The target is a DUF4160 domain-containing protein from a bacterium.

Target sequence: MLLLPSIKVGAWRLVVIPGDHEPRHVHARYGSAEANEVVAEIAADGTVKIRRANRALSRAQVRRALELVAEYSAGLMQLWETYC

Starting antibody Fv, numbered sequentially along each chain: VH: DVQLQESGPSLVKPSQTLSLTCSVTGDSISINGWSWIRKFPGNRLEYMGYVNNSGSTSYNPSLKSRISITRDTSKNQYYLDLNSVTTEDTATYYCANIRLDYWGQGTLVTVSA VL: DIVLTQSPATLSVTPGNSVSLSCRASQSVYNLLHWYQQKSHESPRLLIKFADDLESGIPSRFSGSGSGTDFTLSINSVETEDFGMYFCQQGYSTPYTFGGGTKLEIK

Folding the sequences together gives this model.
């Protein structure tokens, strides 16, 4: 199984898809199902903007995903630079 | 397959600029990021910096304004310039892609009077 | 800079035995820790990426584990071709940094 570039935090994986296009974005995935995700954009100043969220995720899970993307934005931007 | 090869002088005098070329084959350098790494005597590796696919650079602060990484996409080459070298810059220099999964063979550069 | 401390500096092993190499980071690098092998007169070779993902073409006797600040490279049943230097490298934050290396040598 091909492992995508990601930061792992508990049951979350903050994933960068190699070769993906602007604007810079990450997939915060819960558990093993790729569909259980929040997609968020990271602006140059590190601010996080939700693009979409799978409706199977609770509001608390969506909030947690965005908190994680914001907390790890510097590392995620570096992953984007390396892989995208 | 991507292949990288370093070229340049093996001996440089103190205070001069060390200039190296990395020639890349098997892929276009414009679609990826590219790095320089060096290995000092005693097996210490130092990441020097990179140029990304848009031509933007990131340099190790330990090298400050002495380092410049540039590229020539028409020649499929990228370059290292390290200014004002001292004997402490004696090392084996490697080029590699930004992901560090493809490396050149390495070239020893000695800085000596 | 994030400091990676590898231990032991030298590890002597009889072929056929198993070993573990340690890498500790001065702050969390999460799973963005990679392992390289460098044999005499060769360039570094990527073995493990993202702490535990075996690179294509690397023998299955190599494995990685850990997250955060503590990481381990394990080699089950060491072969004579495995002797050389092993480095960890963090890819979380620029400048990227390498550990000081562990030399794996024949006992």
């Amino acid at each position: 199984m091909l492992l995508l570039p990601s930061i792992k935090v508990g049951a979350w994986r903050l994933v960068v898809i190699p070769g993906d296009h602007e604007p810079r974005h990450v997939h915060a995935r819960y558990g093993s199902a790729e569909a259980n995700e929040v997609v968020a954009e990271i602006a140059a100043d590190g601010t996080v903007k939700i693009r979409r969220a799978n409706r199977a995720l609770s509001r608390a899970q969506v909030r947690r995903a965005l908190e994680l993307v914001a907390e790890y934005s510097a590392g995620l931007m570096q992953l984007w630079e390396t892989y995208c | 397959d991507v292949q990288l090869q370093e070229s340049g002088p093996s001996l440089v005098k103190p205070s001069q600029t060390l200039s190296l070329t990395c020639s890349v084959t098997g892929d276009s350098i414009s679609i990826n990021g590219w790095s320089w790494i060096r290995k000092f005597p005693g097996n210490r590796l130092e990441y020097m910096g990179y140029v990304n696919n848009s031509g933007s650079t990131s340099y190790n602060p330990s090298l400050k304004s002495r380092i410049s990484i540039t590229r020539d996409t028409s020649k499929n080459q990228y370059y290292l310039d390290l200014n004002s070298v001292t004997t402490e810059d004696t090392a084996t220099y490697y080029c590699a892609n930004i992901r560090l999964d493809y490396w050149g063979q390495g070239t020893l550069v000695t800085v000596s009077a | 800079d994030i400091v990676l401390t590898q231990s032991p500096a030298t590890l002597s092993v009889t072929p056929g035995n198993s070993v573990s190499l340690s890498c500790r980071a001065s702050q969390s690098v999460y799973n963005l820790l990679h392992w390289y092998q460098q044999k005499s007169h060769e360039s570094p070779r990527l073995l493990i990426k993202f702490a535990d993902d075996l690179e294509s073409g690397i023998p299955s006797r190599f494995s990685g584990s850990g997250s955060g600040t503590d990481f381990t490279l394990s080699i089950n049943s060491v072969e004579t071709e495995d002797f050389g230097m092993y480095f960890c490298q963090q890819g979380y934050s620029t400048p990227y940094t390498f550990g000081g290396g562990t030399k794996l040598e024949i006992k």

All structures and effects described here are computed predictions, assessed at the binding interface, and none is measured.

## VL N31 and VL Y92

Problem: VL N31 in CDR-L1 hydrogen-bonds to the backbone of target S6 and K8, and VL Y92 in CDR-L3 rests against target G75. What do N31->D and Y92->L do to the starting design, our first template?

Solution: The design underperforms in silico, so the template stays. VL L92 still meets G75, but VL D31 trades the backbone bonds for a salt bridge with target R13. The binder shifts, and VH Y50 and VH N52 lose their hydrogen bonds to target E81. These losses may outweigh the new charge pair.

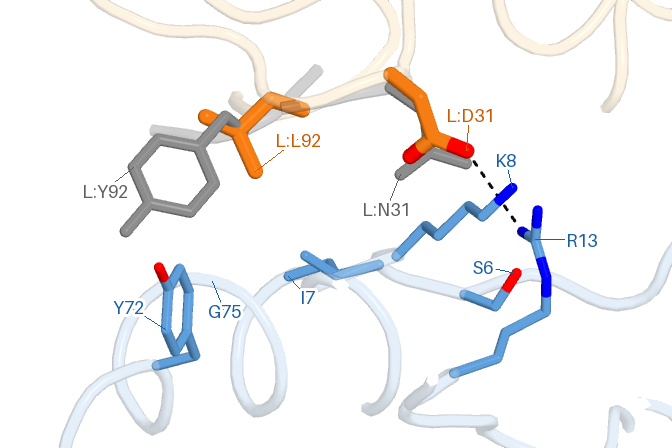
VL N31->D and Y92->L near target S6, K8, R13 and G75, with old side chains gray, new ones orange and target residues blue. The close-ups each come from a single predicted structure, whose polar contacts are dashed; the discussion ignores those that don't recur across predictions.

## VL D53 and VL Y92

Problem: VL D53 in CDR-L2 touches target L3, and VL Y92 lies against target G75. How does D53->S fare together with Y92->K?

Solution: The pair is predicted to stabilize the complex, and this design becomes the template. VL S53 keeps the L3 contact, while VL K92 only grazes target G75 and Q78. Removing a charge beside a hydrophobic leucine may help, but neither mutation is tested alone.

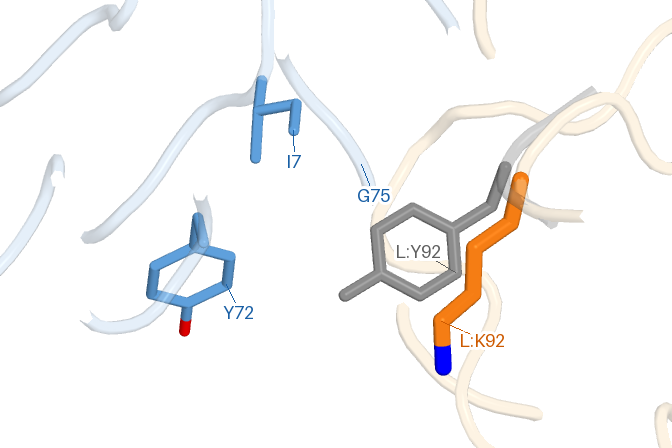
VL Y92->K near target I7, Y72 and G75.

## VL Y30 and VL Y96

Problem: VL Y30 nestles against target I7 and Y72, while VL Y96 hydrogen-bonds to target Q78 and T82. What follows from Y30->P with Y96->H?

Solution: Predicted affinity is far lower, and the template is kept. No reliable binding arrangement emerges. Proline offers less surface and constrains the loop, and histidine has a shorter reach than tyrosine, so either could be responsible.

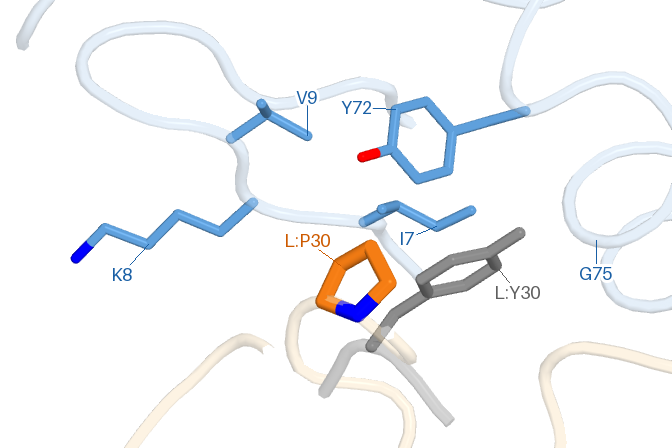
VL Y30->P near target I7, Y72 and G75.

## VH I98 and VH R99

Problem: In CDR-H3, VH I98 touches target T82. VH R99 lies against target T82 and Y83 and bonds to the Y83 backbone. What happens with I98->T and R99->D?

Solution: This is a much poorer predicted binder and is set aside. Its position on the target is uncertain. A short, negative aspartate is plausibly ill suited to the backbone carbonyls at the end of the target helix, though the threonine could also contribute.

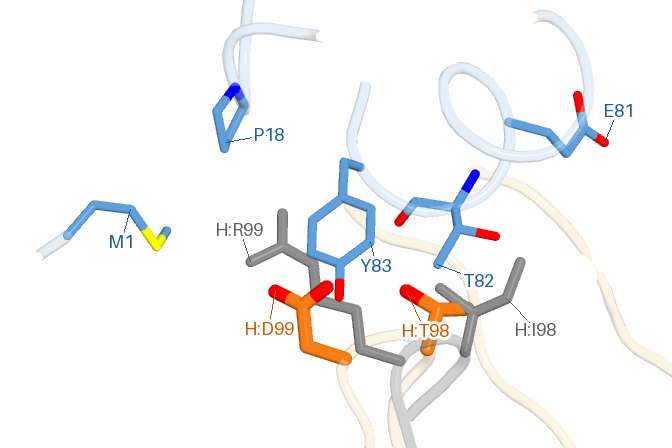
VH I98->T and R99->D, overlaid on the template's pose, near target T82 and Y83.

## VL Y30 and VL F50

Problem: VL Y30 contacts target I7 and Y72, and VL F50 in CDR-L2 covers target L3, P5 and Y83. What is the effect of Y30->H with F50->W?

Solution: The design underperforms badly in silico and is dropped. With no dependable pose, the cause is open: histidine may be too small and polar for its patch, or tryptophan may be hard to accommodate.

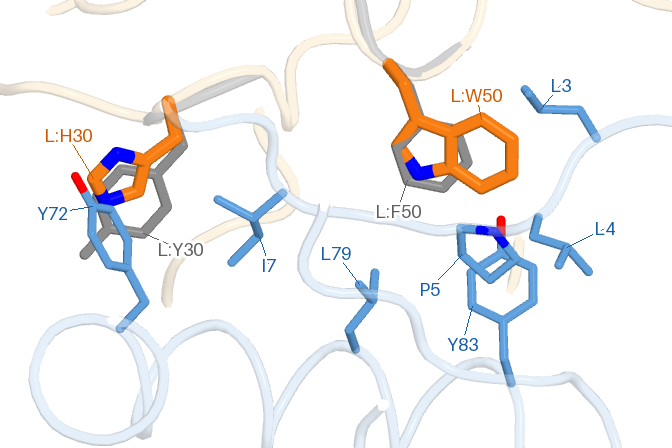
VL Y30->H and F50->W, overlaid on the template's pose, near target P5, I7, Y72 and Y83.

## VH Y50 and VH I98

Problem: VH Y50 in CDR-H2 hydrogen-bonds to target Q78 and E81, and VH I98 sits against target T82. What comes of Y50->G with I98->Y?

Solution: The mutations are predicted to destabilize the complex severely, and neither is kept. The binder cannot be placed with confidence. Glycine removes the side chain that bonds to the helix, and the larger tyrosine may crowd T82.

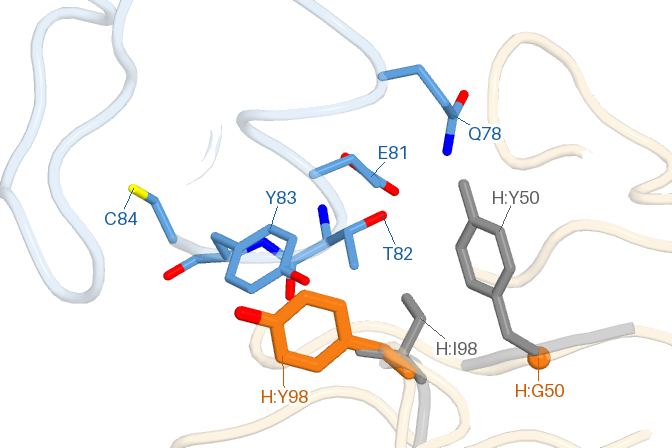
VH Y50->G and I98->Y, overlaid on the template's pose, near target Q78, E81 and T82.

## VH R99

Problem: VH R99 reaches target T82 and Y83, including the Y83 backbone. How does R99->N alone compare?

Solution: Predicted affinity falls sharply, so the template stands. No trustworthy pose is found. Asparagine can donate hydrogen bonds but, like aspartate, may be too short to reach the end of the helix.

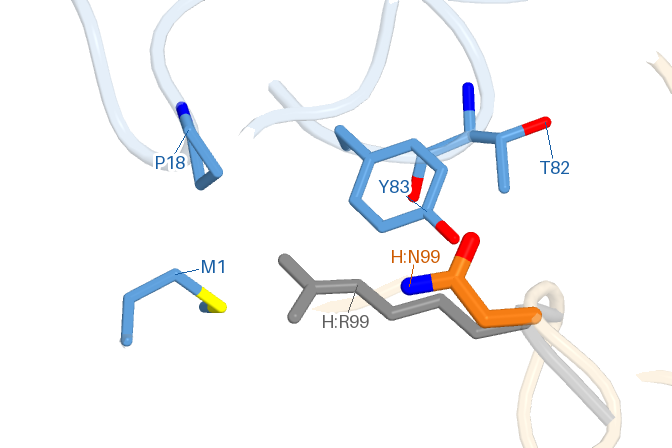
VH R99->N, overlaid on the template's pose, near target T82 and Y83.

## VH I98

Problem: VH I98 contacts target T82. What does I98->T do by itself?

Solution: Predicted affinity is about the same, and the template is retained. VH T98 still touches T82, probably because it shares isoleucine's branched shape, although the bond from VH Y50 to target Q78 and the salt bridge from VL D52 to target K8 disappear. This points to VH R99->D as the main liability in the earlier pair.

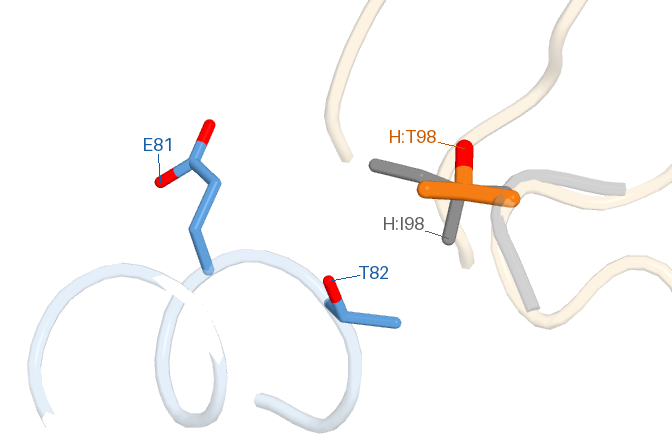
VH I98->T near target E81 and T82.

## VH R99 again

Problem: VH R99 leans on target T82 and Y83 and bonds to the Y83 backbone. What about R99->Q?

Solution: The design outperforms the template in silico and replaces it. VH Q99 hydrogen-bonds to the T82 backbone and rests against Y83. Glutamine is one carbon longer than asparagine, which may give it enough reach without arginine's bulk and charge. The gain comes despite losing the salt bridge between VL D52 and target K8.

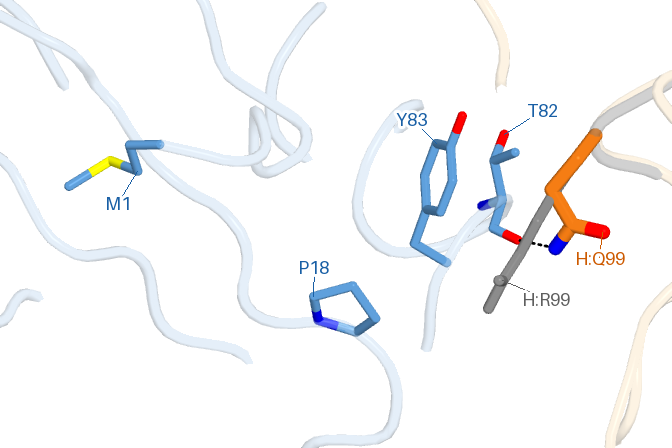
VH R99->Q near target T82 and Y83.

## VH Y50 and VL K92

Problem: VH Y50 bonds to target Q78 and E81, while VL K92 only brushes target G75 and Q78. How do VH Y50->W and VL K92->S perform?

Solution: They give a far poorer predicted binder and are discarded. VH W50 touches E81 and T82 but makes neither of tyrosine's hydrogen bonds, and VL S92 skims Q78. VH N53 and VH Q99 also lose their bonds to the target backbone. The bulkier ring may disturb this network, though its effect is not isolated.

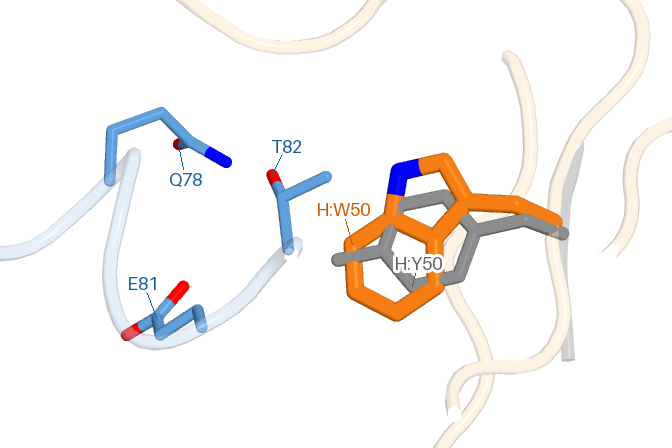
VH Y50->W near target Q78, E81 and T82, with the template overlaid on the new pose.

## VH Y50

Problem: VH Y50 lies against target E81 and bonds to both it and Q78. Can Y50->S do the same job?

Solution: In silico the design underperforms by a wide margin, leaving the template in place. VH S50 has no lasting target contact. Serine keeps a hydroxyl, but apparently needs tyrosine's ring to carry it as far as the helix.

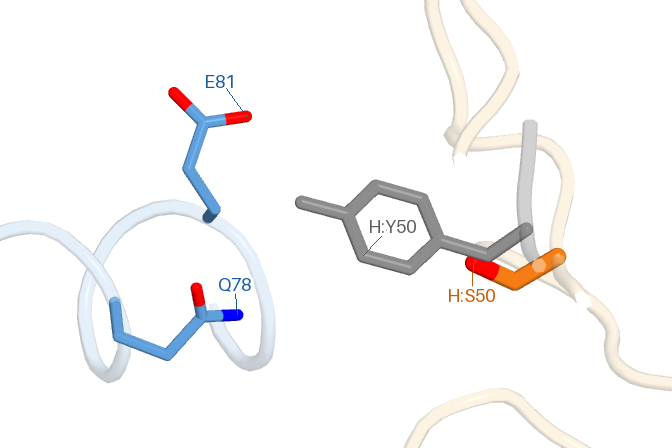
VH Y50->S near target Q78 and E81.

## VH Y50 and VL L32

Problem: VH Y50 engages target Q78 and E81, and VL L32 in CDR-L1 sits against target I7 and L79. What results from VH Y50->K with VL L32->P?

Solution: Predicted affinity is much lower, and both mutations are dropped. The pose is unresolved. Lysine could in principle pair with E81 but lacks the rigid ring, while proline may distort the loop and weaken a hydrophobic contact.

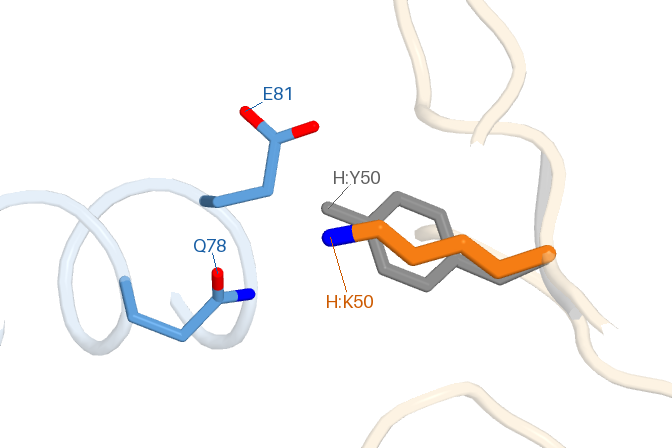
VH Y50->K, overlaid on the template's pose, near target Q78 and E81.

## VH N32

Problem: VH N32 in CDR-H1 makes only glancing contact with target T82. What does N32->H change?

Solution: It is predicted to destabilize the complex greatly and is not adopted. The binder shifts, and VH H32 makes no consistent target contact. So faint an original contact does not explain so large a loss.

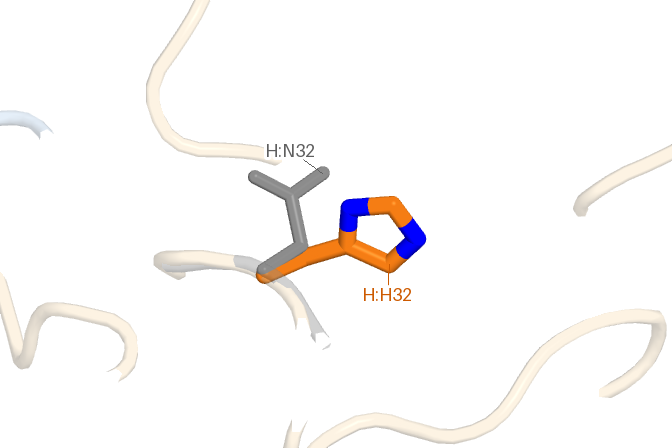
VH N32->H, with the template overlaid on the new pose and no target residue close enough to draw.

## VH N52

Problem: VH N52 in CDR-H2 touches target E81 and hydrogen-bonds to it. How does N52->E fare?

Solution: The result is a much poorer predicted binder, and the template holds. VH E52 still touches E81, but the hydrogen bond is gone and two negative charges now sit close together. Repulsion is the likely cause.

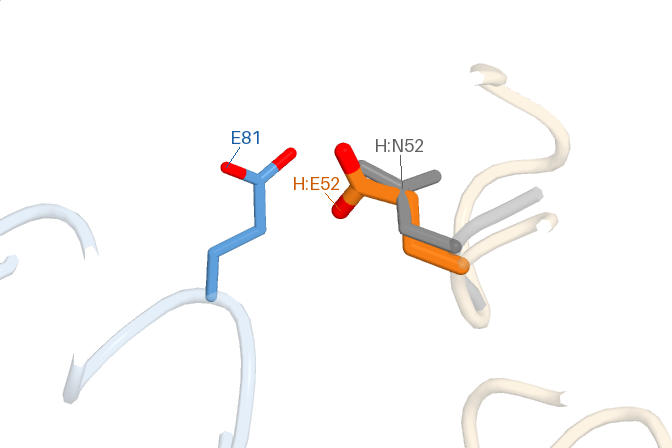
VH N52->E beside target E81.

## VH N52 and VL F50

Problem: VH N52 bonds to target E81, and VL F50 contacts target L3, P5 and Y83. What do VH N52->K and VL F50->W do together?

Solution: Predicted affinity is essentially unchanged, so the template remains. VH K52 forms a salt bridge with E81 and bonds to its backbone. VL W50 keeps the old contacts, adds target L4 and hydrogen-bonds to Y83. VH N53 loses its bond to the target C84 backbone, which may offset these additions. Tryptophan is tolerated here, casting suspicion on VL Y30->H in the earlier pair.

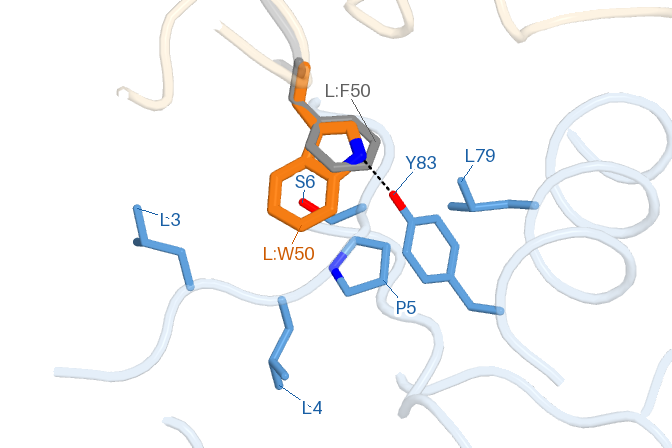
VL F50->W near target L3, L4, P5 and Y83.

## VL F50 and VL Y96

Problem: VL F50 spans target L3, P5 and Y83, and VL Y96 bonds to target Q78 and T82. What is the outcome of F50->M with Y96->S?

Solution: The design underperforms heavily in silico and is not kept. VL M50 touches only P5, and VL S96 loses steady contact with the target. The salt bridge from VL D52 to target K8 returns, but probably cannot make up for two missing aromatic rings.

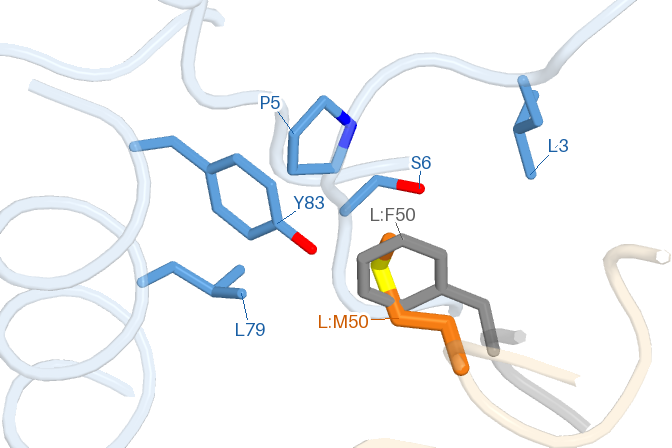
VL F50->M near target L3, P5 and Y83.

## VH Y50 again

Problem: VH Y50 hydrogen-bonds to target Q78 and E81. How does an amide compare, with Y50->N?

Solution: A large drop in predicted affinity leaves the template unchanged. VH N50 has no persistent contact with the target. As with serine, polarity seems insufficient without reach.

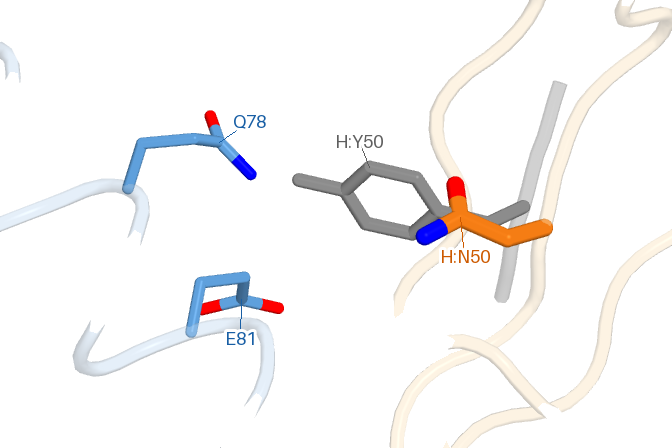
VH Y50->N near target Q78 and E81.

## VH I98 again

Problem: VH I98 rests against target T82. What does I98->V do?

Solution: The design performs on a par with the template in silico and is not carried forward. VH V98 keeps the T82 contact, again suggesting that a compact branched side chain suffices. Elsewhere, VH N52 gains a bond to the target E81 backbone, while VH Y50, N53 and Q99 each lose a hydrogen bond. The contacts do not explain why this costs so little.

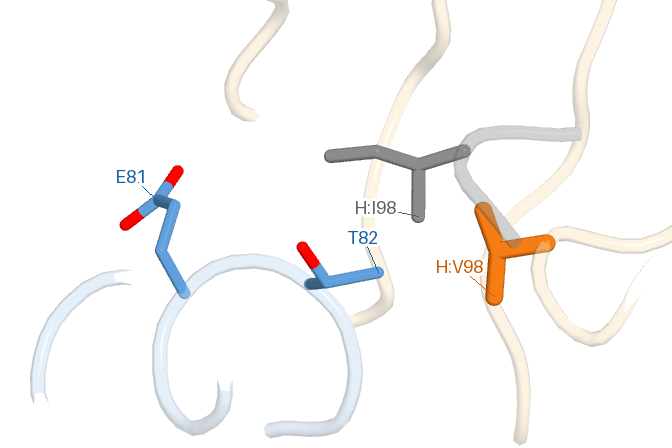
VH I98->V near target E81 and T82.

## What this target wants

The best design carries VL D53->S, VL Y92->K and VH R99->Q. It is a far better predicted binder than the start, with a moderately confident modelled interface.

Final sequence: VH: DVQLQESGPSLVKPSQTLSLTCSVTGDSISINGWSWIRKFPGNRLEYMGYVNNSGSTSYNPSLKSRISITRDTSKNQYYLDLNSVTTEDTATYYCANIQLDYWGQGTLVTVSA VL: DIVLTQSPATLSVTPGNSVSLSCRASQSVYNLLHWYQQKSHESPRLLIKFADSLESGIPSRFSGSGSGTDFTLSINSVETEDFGMYFCQQGKSTPYTFGGGTKLEIK

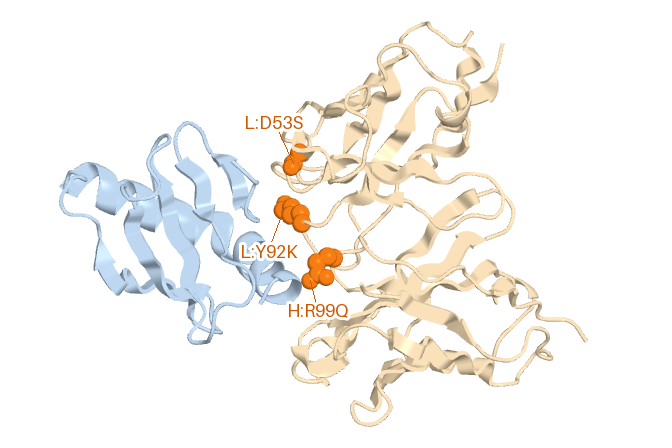
The final complex, with the target pale blue, the binder pale orange and side chains that differ from the start as orange spheres.

The predictions favor hydrogen-bonding partners along the target helix from Q78 to Y83. Tyrosine at VH 50 serves Q78 and E81, and every design replacing it fares far worse. VH 52 suits a hydrogen-bond donor facing E81, and VH 99 does best with glutamine. VH 98 accepts isoleucine, valine or threonine. VH N53 and VL N31 add bonds to the target backbone.

On the light chain, the predictions favor keeping VL Y30 and L32 against target I7, Y72 and L79, an aromatic ring at VL 50 against L3, P5 and Y83, and VL Y96 bonded to Q78 and T82. VL S53 and K92 are favored as a pair. All this light-chain evidence comes from combined mutations.

The predictions argue against a negative charge at VH 52, short side chains at VH 50 or VH 99, histidine at VH 32 and, less certainly, proline in CDR-L1. An added salt bridge does not by itself signal higher predicted affinity.